The target is a bacterial RelE/ParE family toxin from a type II toxin-antitoxin system, and its sequence, possibly one domain of the protein, is: MMRVLWSRRAQRDVRRILEFLRDRNPLAAVAVAESLVAAGNALARMPMRYPERGDGYREMVVSRYHYIVRYELLADPDDKKRLAVGILSVWHPAQDRL

The starting binder is a nanobody (VHH): EVQLVESGGGLVQAGGSLRLFCAASGFTFSNYNMAWLRQAPGKRREWVALILPFGVSVYADSVKDRFTISRDNAKNTVSLQMNSLKPEDTAIYFCARYRNREVDLWGQGTQVTVSS

This is the structural model for those sequences.
Amino acid sequence: MMRVLWSRRAQRDVRRILEFLRDRNPLAAVAVAESLVAAGNALARMPMRYPERGDGYREMVVSRYHYIVRYELLADPDDKKRLAVGILSVWHPAQDRL
Amino acid sequence: EVQLVESGGGLVQAGGSLRLFCAASGFTFSNYNMAWLRQAPGKRREWVALILPFGVSVYADSVKDRFTISRDNAKNTVSLQMNSLKPEDTAIYFCARYRNREVDLWGQGTQVTVSS
Repeated sequence: MMRVLWSRRAQRDVRRILEFLRDRNPLAAVAVAESLVAAGNALARMPMRYPERGDGYREMVVSRYHYIVRYELLADPDDKKRLAVGILSVWHPAQDRL
Repeated sequence: EVQLVESGGGLVQAGGSLRLFCAASGFTFSNYNMAWLRQAPGKRREWVALILPFGVSVYADSVKDRFTISRDNAKNTVSLQMNSLKPEDTAIYFCARYRNREVDLWGQGTQVTVSS
């Protein structure tokens, strides 16, 4: 099972999403947080499940909420003989300014 | 092996402060919503504060602006800084892990007593 690494940008994206939801509907923030983390970590099992979109990255749709998770495969920083999943960003195509 | 251990409770006068700590072990801590809940004598257990992945916090109205929840994913700890304490804050405080929108792991609790 591959490691899943959340980039600094991806962490900021998730924080902004969750802060926006918390201020409007705290229960939605709790549910979205659980779903985003679970979806991202599920990439450890099947990292090639979603098609490439160019420039070597892939996009996963979190189906319940329609968030887009952009990720790549990279060398594991702790074991360069293995691949890891690097999550690059998280965004919503219809709600750019949550 | 999977457990949460609370500490930092005690007796404090109204207006005072306490900091609670929760040490987590046996699971991938950074992946979970974590919470503090409390139970006052004769009352149901109520949530106090949640901390989501990546450090986003949510508070019950009764403690907003007085309590601060935080997490340290490197040390697998959750803390609750409690300021401007009131006698109504007297309770056993529990650290909790959420899974599927429910608490699925509890600590043993730590007593906080606020004297008037």

The site is mostly helical, running from the toxin's Gln11 to Asn41, with Trp6 on a strand and Arg64 and Tyr65 in a loop. At the start, the binder's CDR2 covers a largely hydrophobic stretch, CDR1 reaches the toxin's Val37 and Asn41, and CDR3 meets its Ala31 and Glu34. Numbering is sequential along each chain, rather than by an antibody scheme.

All structures here come from a model, and every effect on binding is predicted by assessing those interfaces, with nothing measured. Each candidate adds substitutions to the working design, the best binder so far, and is compared with it.

## Candidate 1

Q: What do L52H and V58Y, both in CDR2, do to the starting binder?

A: Predicted binding is far weaker, so neither is kept. The binder's Leu52 lies against the toxin's Leu18, Ala29, Val30 and Ala33, and its Val58 against Arg22, but the candidate cannot be placed reliably. Polar histidine may suit that greasy patch poorly, though the pair cannot be separated here.

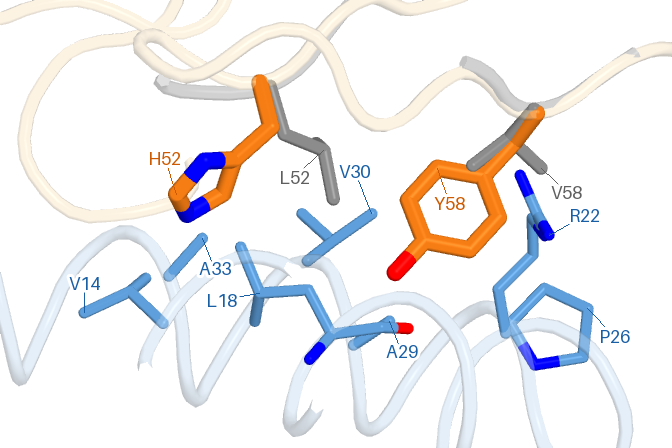
L52H and V58Y are laid onto the earlier pose near the toxin's Leu18, Arg22 and Val30, with old side chains gray, new ones orange and target residues blue. Each close-up shows one of several predicted models, with close polar atoms joined by dashes; some don't hold up in repeat predictions, and the text doesn't count them.

## Candidate 2

Q: What if V58Y is paired with F54L, also in CDR2?

A: This ranks far worse and is dropped. The binder's Phe54 sits against the toxin's Trp6, Gln11 and Val14, whereas the candidate has no dependable pose. Leucine keeps the hydrophobicity but gives up the flat ring; either substitution could be responsible.

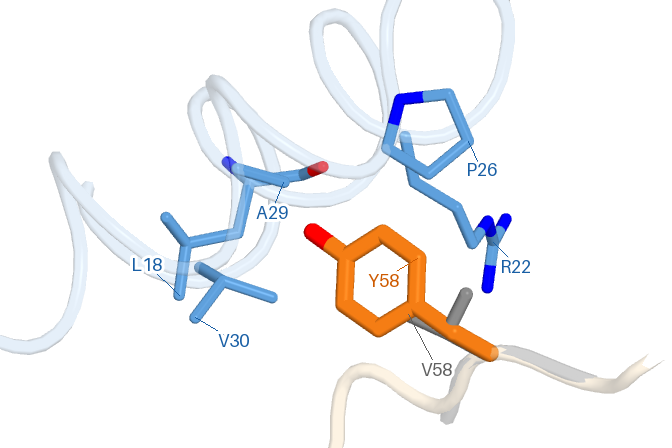
V58Y is overlaid on the earlier pose beside the toxin's Leu18, Arg22 and Pro26.

## Candidate 3

Q: How does F54N fare alone?

A: The modelled interaction gets much weaker, and Phe54 stays. With no trustworthy pose, new contacts are unknown, but a small polar amide is probably a poor substitute for a ring against the toxin's Trp6 and Val14.

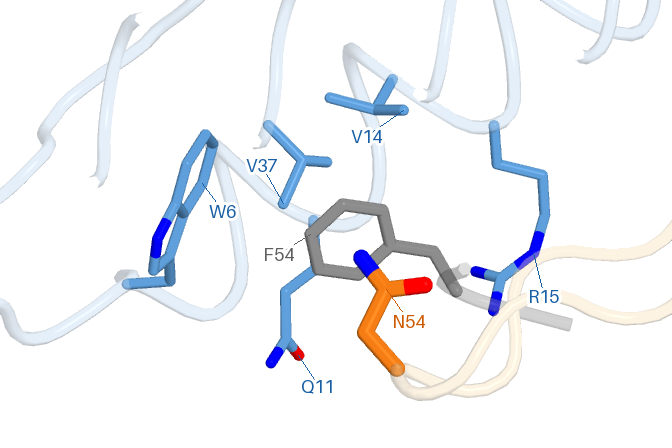
F54N is shown with the toxin's Trp6, Gln11 and Val14.

## Candidate 4

Q: What happens when V58Y comes with N31R in CDR1?

A: The ranking is about the same, so the working design stands. In a shifted pose, the binder's Arg31 touches the toxin's Met1, giving up the Val37 contact and Asn41 hydrogen bond. Tyr58 reaches the toxin's Leu18 and Ala29 as well as Arg22. The binder's Asn33 gains hydrogen bonds, while its Leu52 loses much of its packing.

These gains and losses may cancel. Since Tyr58 can be accommodated, suspicion for the first two candidates falls more on L52H and F54L.

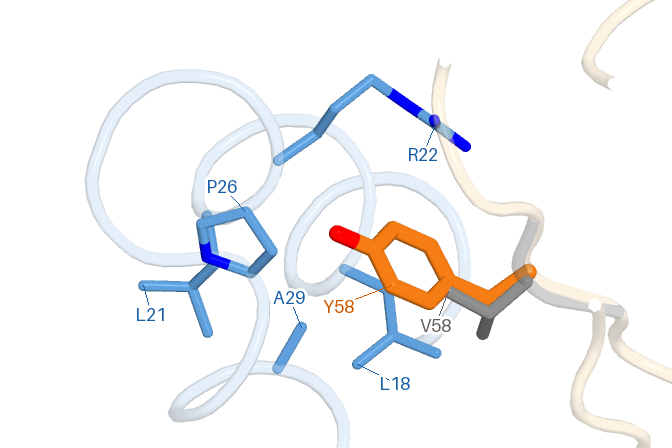
V58Y appears near the toxin's Leu18, Arg22 and Ala29, with the old binder laid onto the new pose.

## Candidate 5

Q: What comes of removing a hydroxyl in CDR1 with Y32F?

A: Predicted binding is stronger, and Y32F enters the working design. Neither ring makes lasting contact with the toxin, so the effect is presumably indirect. The pose shifts: the binder's framework Trp47 meets the toxin's Arg22, and its Val56 meets Gln11 and Val14. Meanwhile, the hydrogen bond to the toxin's Asn41 goes, as do Leu52's contacts with the toxin's Ala29 and Val30.

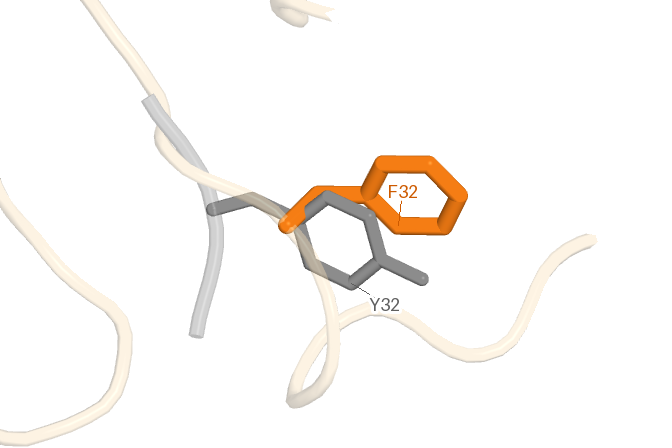
Y32F is shown with no target residue close enough to draw.

## Candidate 6

Q: On this background, how does F54N do with R99K in CDR3?

A: It ranks far worse and is set aside. The binder's Phe54 rests on the toxin's Trp6 and Val14, while its Arg99 only grazes Glu34; the candidate finds no reliable pose. Lysine preserves the charge, and F54N is already damaging alone, making it the likelier cause.

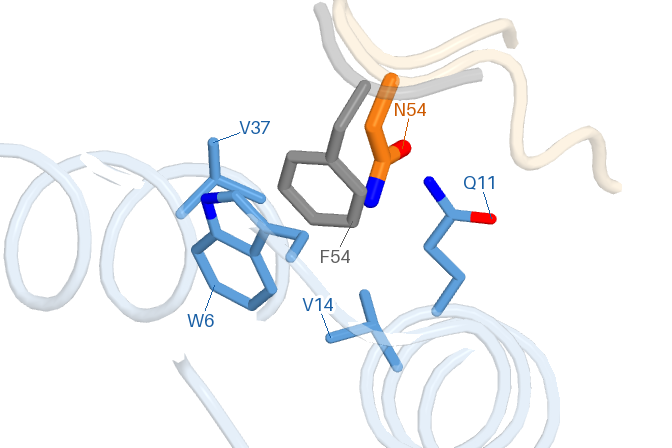
F54N is drawn among the toxin's Trp6, Val14 and Val37.

## Candidate 7

Q: What about larger CDR2 side chains, F54R and V56Y?

A: The modelled interaction weakens sharply, and both are discarded. The binder's Val56 fits against the toxin's Gln11, Val14 and Arg15, but the candidate's placement is uncertain. Tyrosine could crowd that spot, and arginine brings charge to the hydrophobic surface that Phe54 covers.

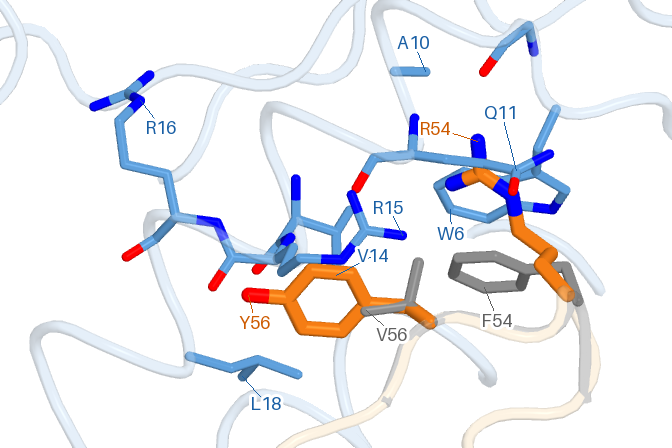
F54R and V56Y are superimposed on the earlier pose near the toxin's Trp6, Val14 and Arg15.

## Candidate 8

Q: How do N31W in CDR1 and R101D in CDR3 perform together?

A: Predicted binding is much weaker, so neither is adopted. Where the binder's Asn31 brushes the toxin's Val37, Trp31 touches Met1 and forms a backbone hydrogen bond to Asn41. The binder's Arg101 contacts the toxin's Ala31 and Glu34, with a backbone hydrogen bond to the latter; Asp101 keeps only Ala31.

Reversing the charge removes a possible repulsion from the toxin's Arg64 but puts an acid near Glu34. That may cost more than it saves, although Trp31 could share the blame.

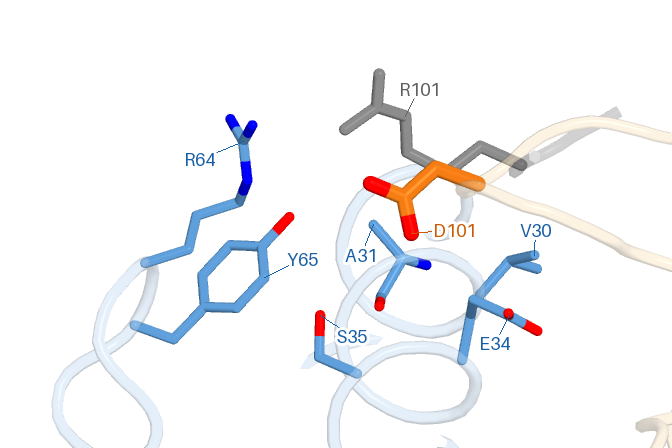
R101D is shown with the toxin's Ala31, Glu34 and Arg64.

## Candidate 9

Q: What do two conservative substitutions, F54Y and R99K, produce?

A: The candidate ranks far worse and is not kept. No credible pose replaces the one with the binder's Phe54 on the toxin's Trp6 and Val14. Even an added hydroxyl may be unwelcome there, but R99K prevents a clean conclusion.

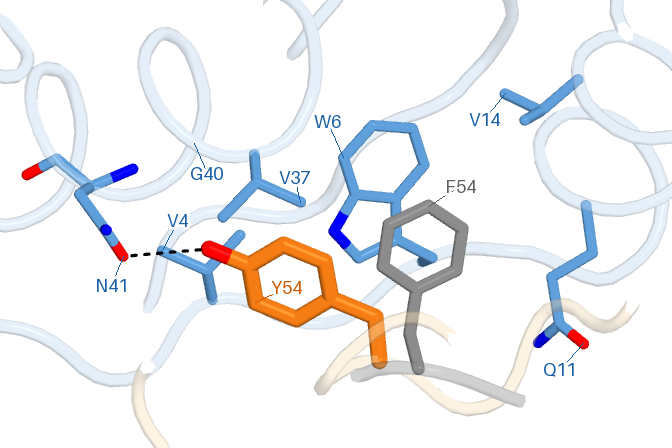
F54Y is seen with the toxin's Trp6, Val14 and Asn41.

## Candidate 10

Q: What is the effect of N33G in CDR1 with R101Y in CDR3?

A: Predicted binding falls steeply, and the working design is unchanged. The binder's Asn33 skims the toxin's Ala33, Glu34 and Val37, and its Arg101 holds against Ala31 and Glu34. The candidate cannot be docked with confidence. Glycine may leave a gap, or tyrosine may fail to replace the long, positive arginine.

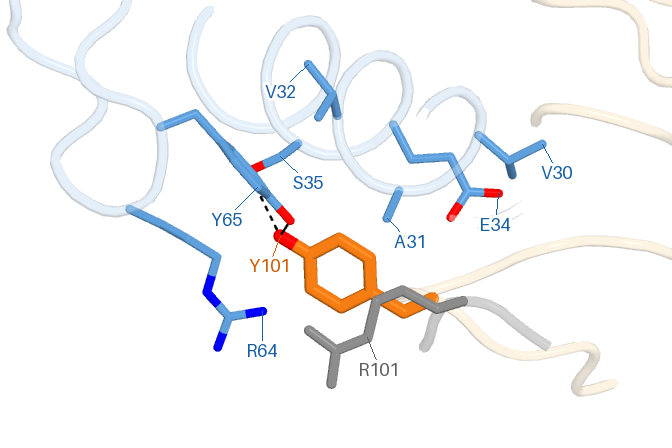
R101Y is displayed near the toxin's Ala31, Glu34, Arg64 and Tyr65.

## Candidate 11

Q: How does F54L behave without a partner?

A: The modelled interaction gets far weaker, so Phe54 remains. Again the pose is unreliable, and this time leucine alone is responsible. Hydrophobicity appears insufficient against the toxin's Trp6 and Val14; the ring's size and flat shape probably matter too.

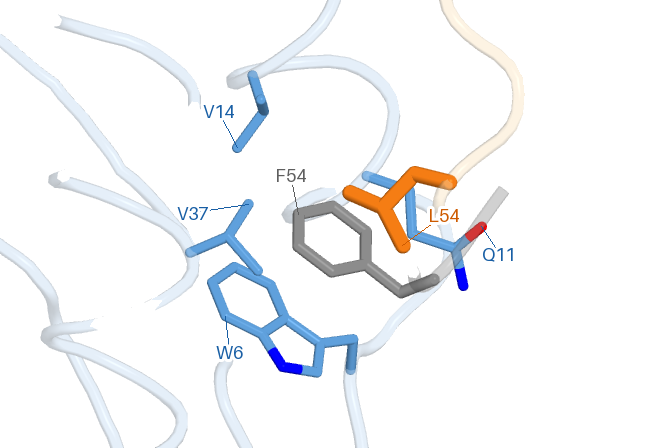
F54L is pictured with the toxin's Trp6, Gln11 and Val14.

## Candidate 12

Q: Where do L52V and S57Q, both in CDR2, leave the binder?

A: It ranks worse, and both are left behind. The binder's Leu52 nestles against the toxin's Leu18, Ala33 and Val37, which the shorter valine hardly reaches. Binder position 57 only brushes the toxin's Arg15 with either side chain, so looser packing at 52 is the more plausible explanation.

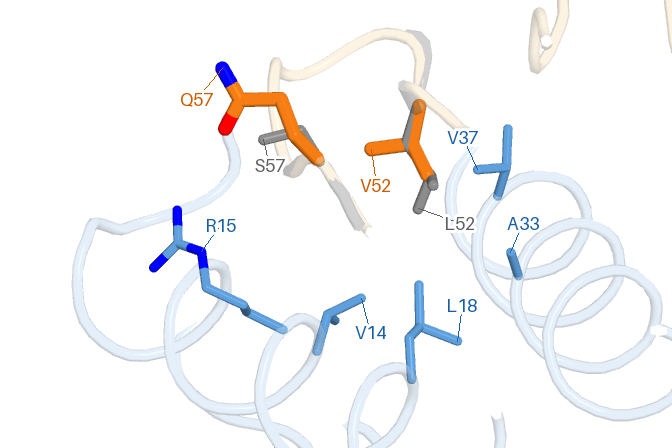
L52V and S57Q are shown with the toxin's Arg15, Leu18, Ala33 and Val37.

## Candidate 13

Q: What follows from the branched CDR2 pair F54I and S57T?

A: Predicted binding is far weaker, and the pair is rejected. The model cannot settle on a pose. The binder's Ser57 has only marginal contact with the toxin's Arg15, so losing the ring against Trp6 and Val14 seems the greater disturbance.

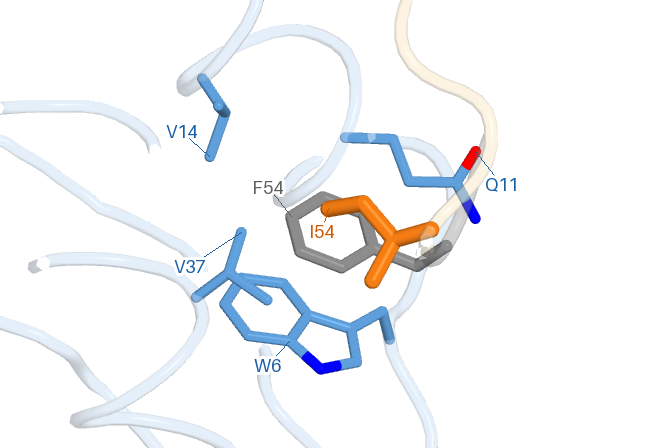
F54I is drawn beside the toxin's Trp6, Val14 and Val37.

## Candidate 14

Q: How does CDR3 respond to R99A and N100W?

A: The ranking is much worse, and neither carries forward. Binder position 99 still grazes the toxin's Glu34, position 100 keeps its backbone hydrogen bond to it, and Arg101 even gains a hydrogen bond to the toxin's Tyr65. These contacts do not explain the drop.

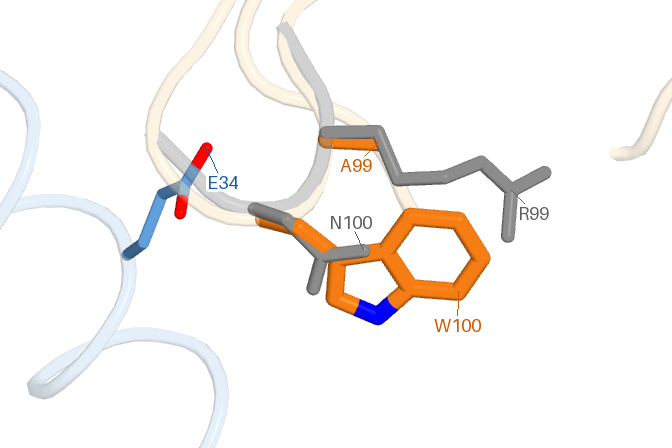
R99A and N100W appear with the toxin's Glu34.

## Candidate 15

Q: What do N31G and N33L do in CDR1?

A: The modelled interaction gets stronger, and both join Y32F in the working design. The binder's Gly31 touches the toxin's Val37 as lightly as asparagine does. Its Leu33 turns glancing contact into packing against the toxin's Ala33 and Glu34. A nonpolar side chain plausibly suits alanine and glutamate's carbon stem, though neither substitution is tested alone.

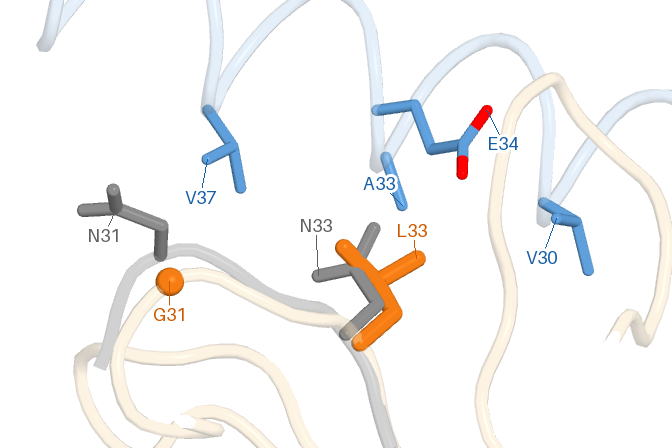
N31G and N33L are shown near the toxin's Ala33, Glu34 and Val37.

## Candidate 16

Q: What does Y59M in CDR2 change?

A: Predicted binding is essentially unchanged, so Tyr59 stays in the working design. Either binder residue hydrogen-bonds to the toxin's Arg22 through its backbone, which may be why the side chain matters little.

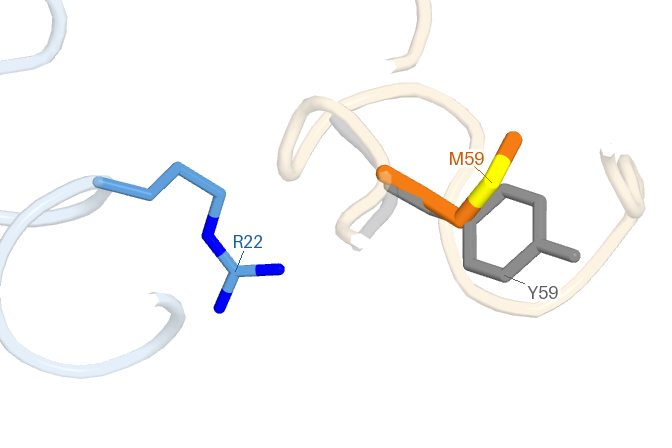
Y59M is pictured beside the toxin's Arg22.

## Candidate 17

Q: With the revised CDR1 in place, how do F54I and S57T fare?

A: They rank worse and are not taken up, although the penalty is smaller than before and a pose survives. The binder's Ile54 keeps the toxin's Trp6 but loses Val14, suggesting that it cannot span what phenylalanine covers. Thr57, like serine, just grazes the toxin's Arg15, and the binder's Val58 loses its contact with Arg22.

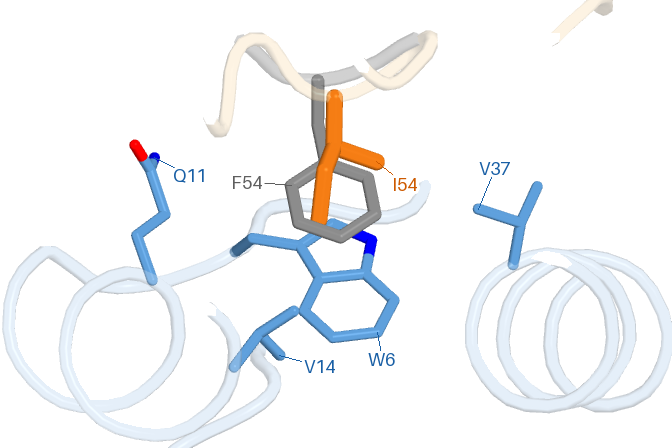
F54I is shown among the toxin's Trp6, Gln11 and Val14.

## Candidate 18

Q: What happens when Y59M is combined with V103P in CDR3?

A: Predicted binding is stronger, and both are kept. The binder's Met59 retains the backbone hydrogen bond to the toxin's Arg22, and position 103 makes no persistent contact before or after. Elsewhere, the binder's Gly31 gains a backbone hydrogen bond to the toxin's Asn41, and its Trp47 lies against the toxin's Pro26 and hydrogen-bonds to that residue's backbone. The binder's Leu52, Val56 and Asp61 lose, respectively, contact with the toxin's Ala33, contact with Val14 and a salt bridge to Arg22.

Because Y59M alone is neutral, the gain points to proline, perhaps stiffening CDR3, either by itself or together with methionine.

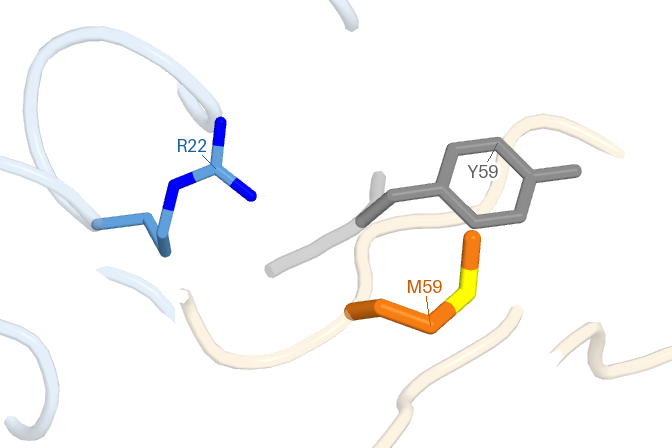
Y59M is drawn with the toxin's Arg22.

## The resulting design

The best design overall carries N31G, Y32F, N33L, Y59M and V103P. It ranks far better than the start and has a confidently predicted interface.

Its sequence is: EVQLVESGGGLVQAGGSLRLFCAASGFTFSGFLMAWLRQAPGKRREWVALILPFGVSVMADSVKDRFTISRDNAKNTVSLQMNSLKPEDTAIYFCARYRNREPDLWGQGTQVTVSS

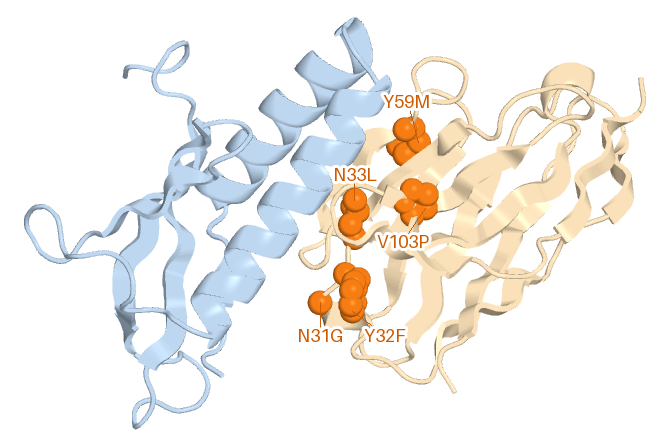
The whole final complex shows the target in pale blue, the binder in pale orange and side chains that differ from the start as orange spheres.

## What this target wants

The predictions favor phenylalanine at binder position 54, against the toxin's Trp6, Gln11 and Val14. Every candidate replacing it ranks worse, including asparagine and leucine alone. They also favor leucine at binder position 52, against the toxin's Leu18 and Val37, and at 33, against Ala33 and Glu34, though that evidence comes from paired substitutions. The binder's Trp47, Leu50, Pro53, Val56, Val58 and Tyr98 extend the mostly nonpolar cover along the helices.

The binder's backbone supplies hydrogen bonds from position 31 to the toxin's Asn41, from 59 to Arg22, and from 100 and 101 to Glu34. Arg101 appears worth keeping despite the toxin's nearby Arg64. The binder's Phe32 and Pro103 seem to help without steady contact.

The predictions argue against replacing the ring at 54 and, less directly, against shorter or polar side chains at 52, aspartate or tyrosine at 101, and the pairing of R99A with N100W.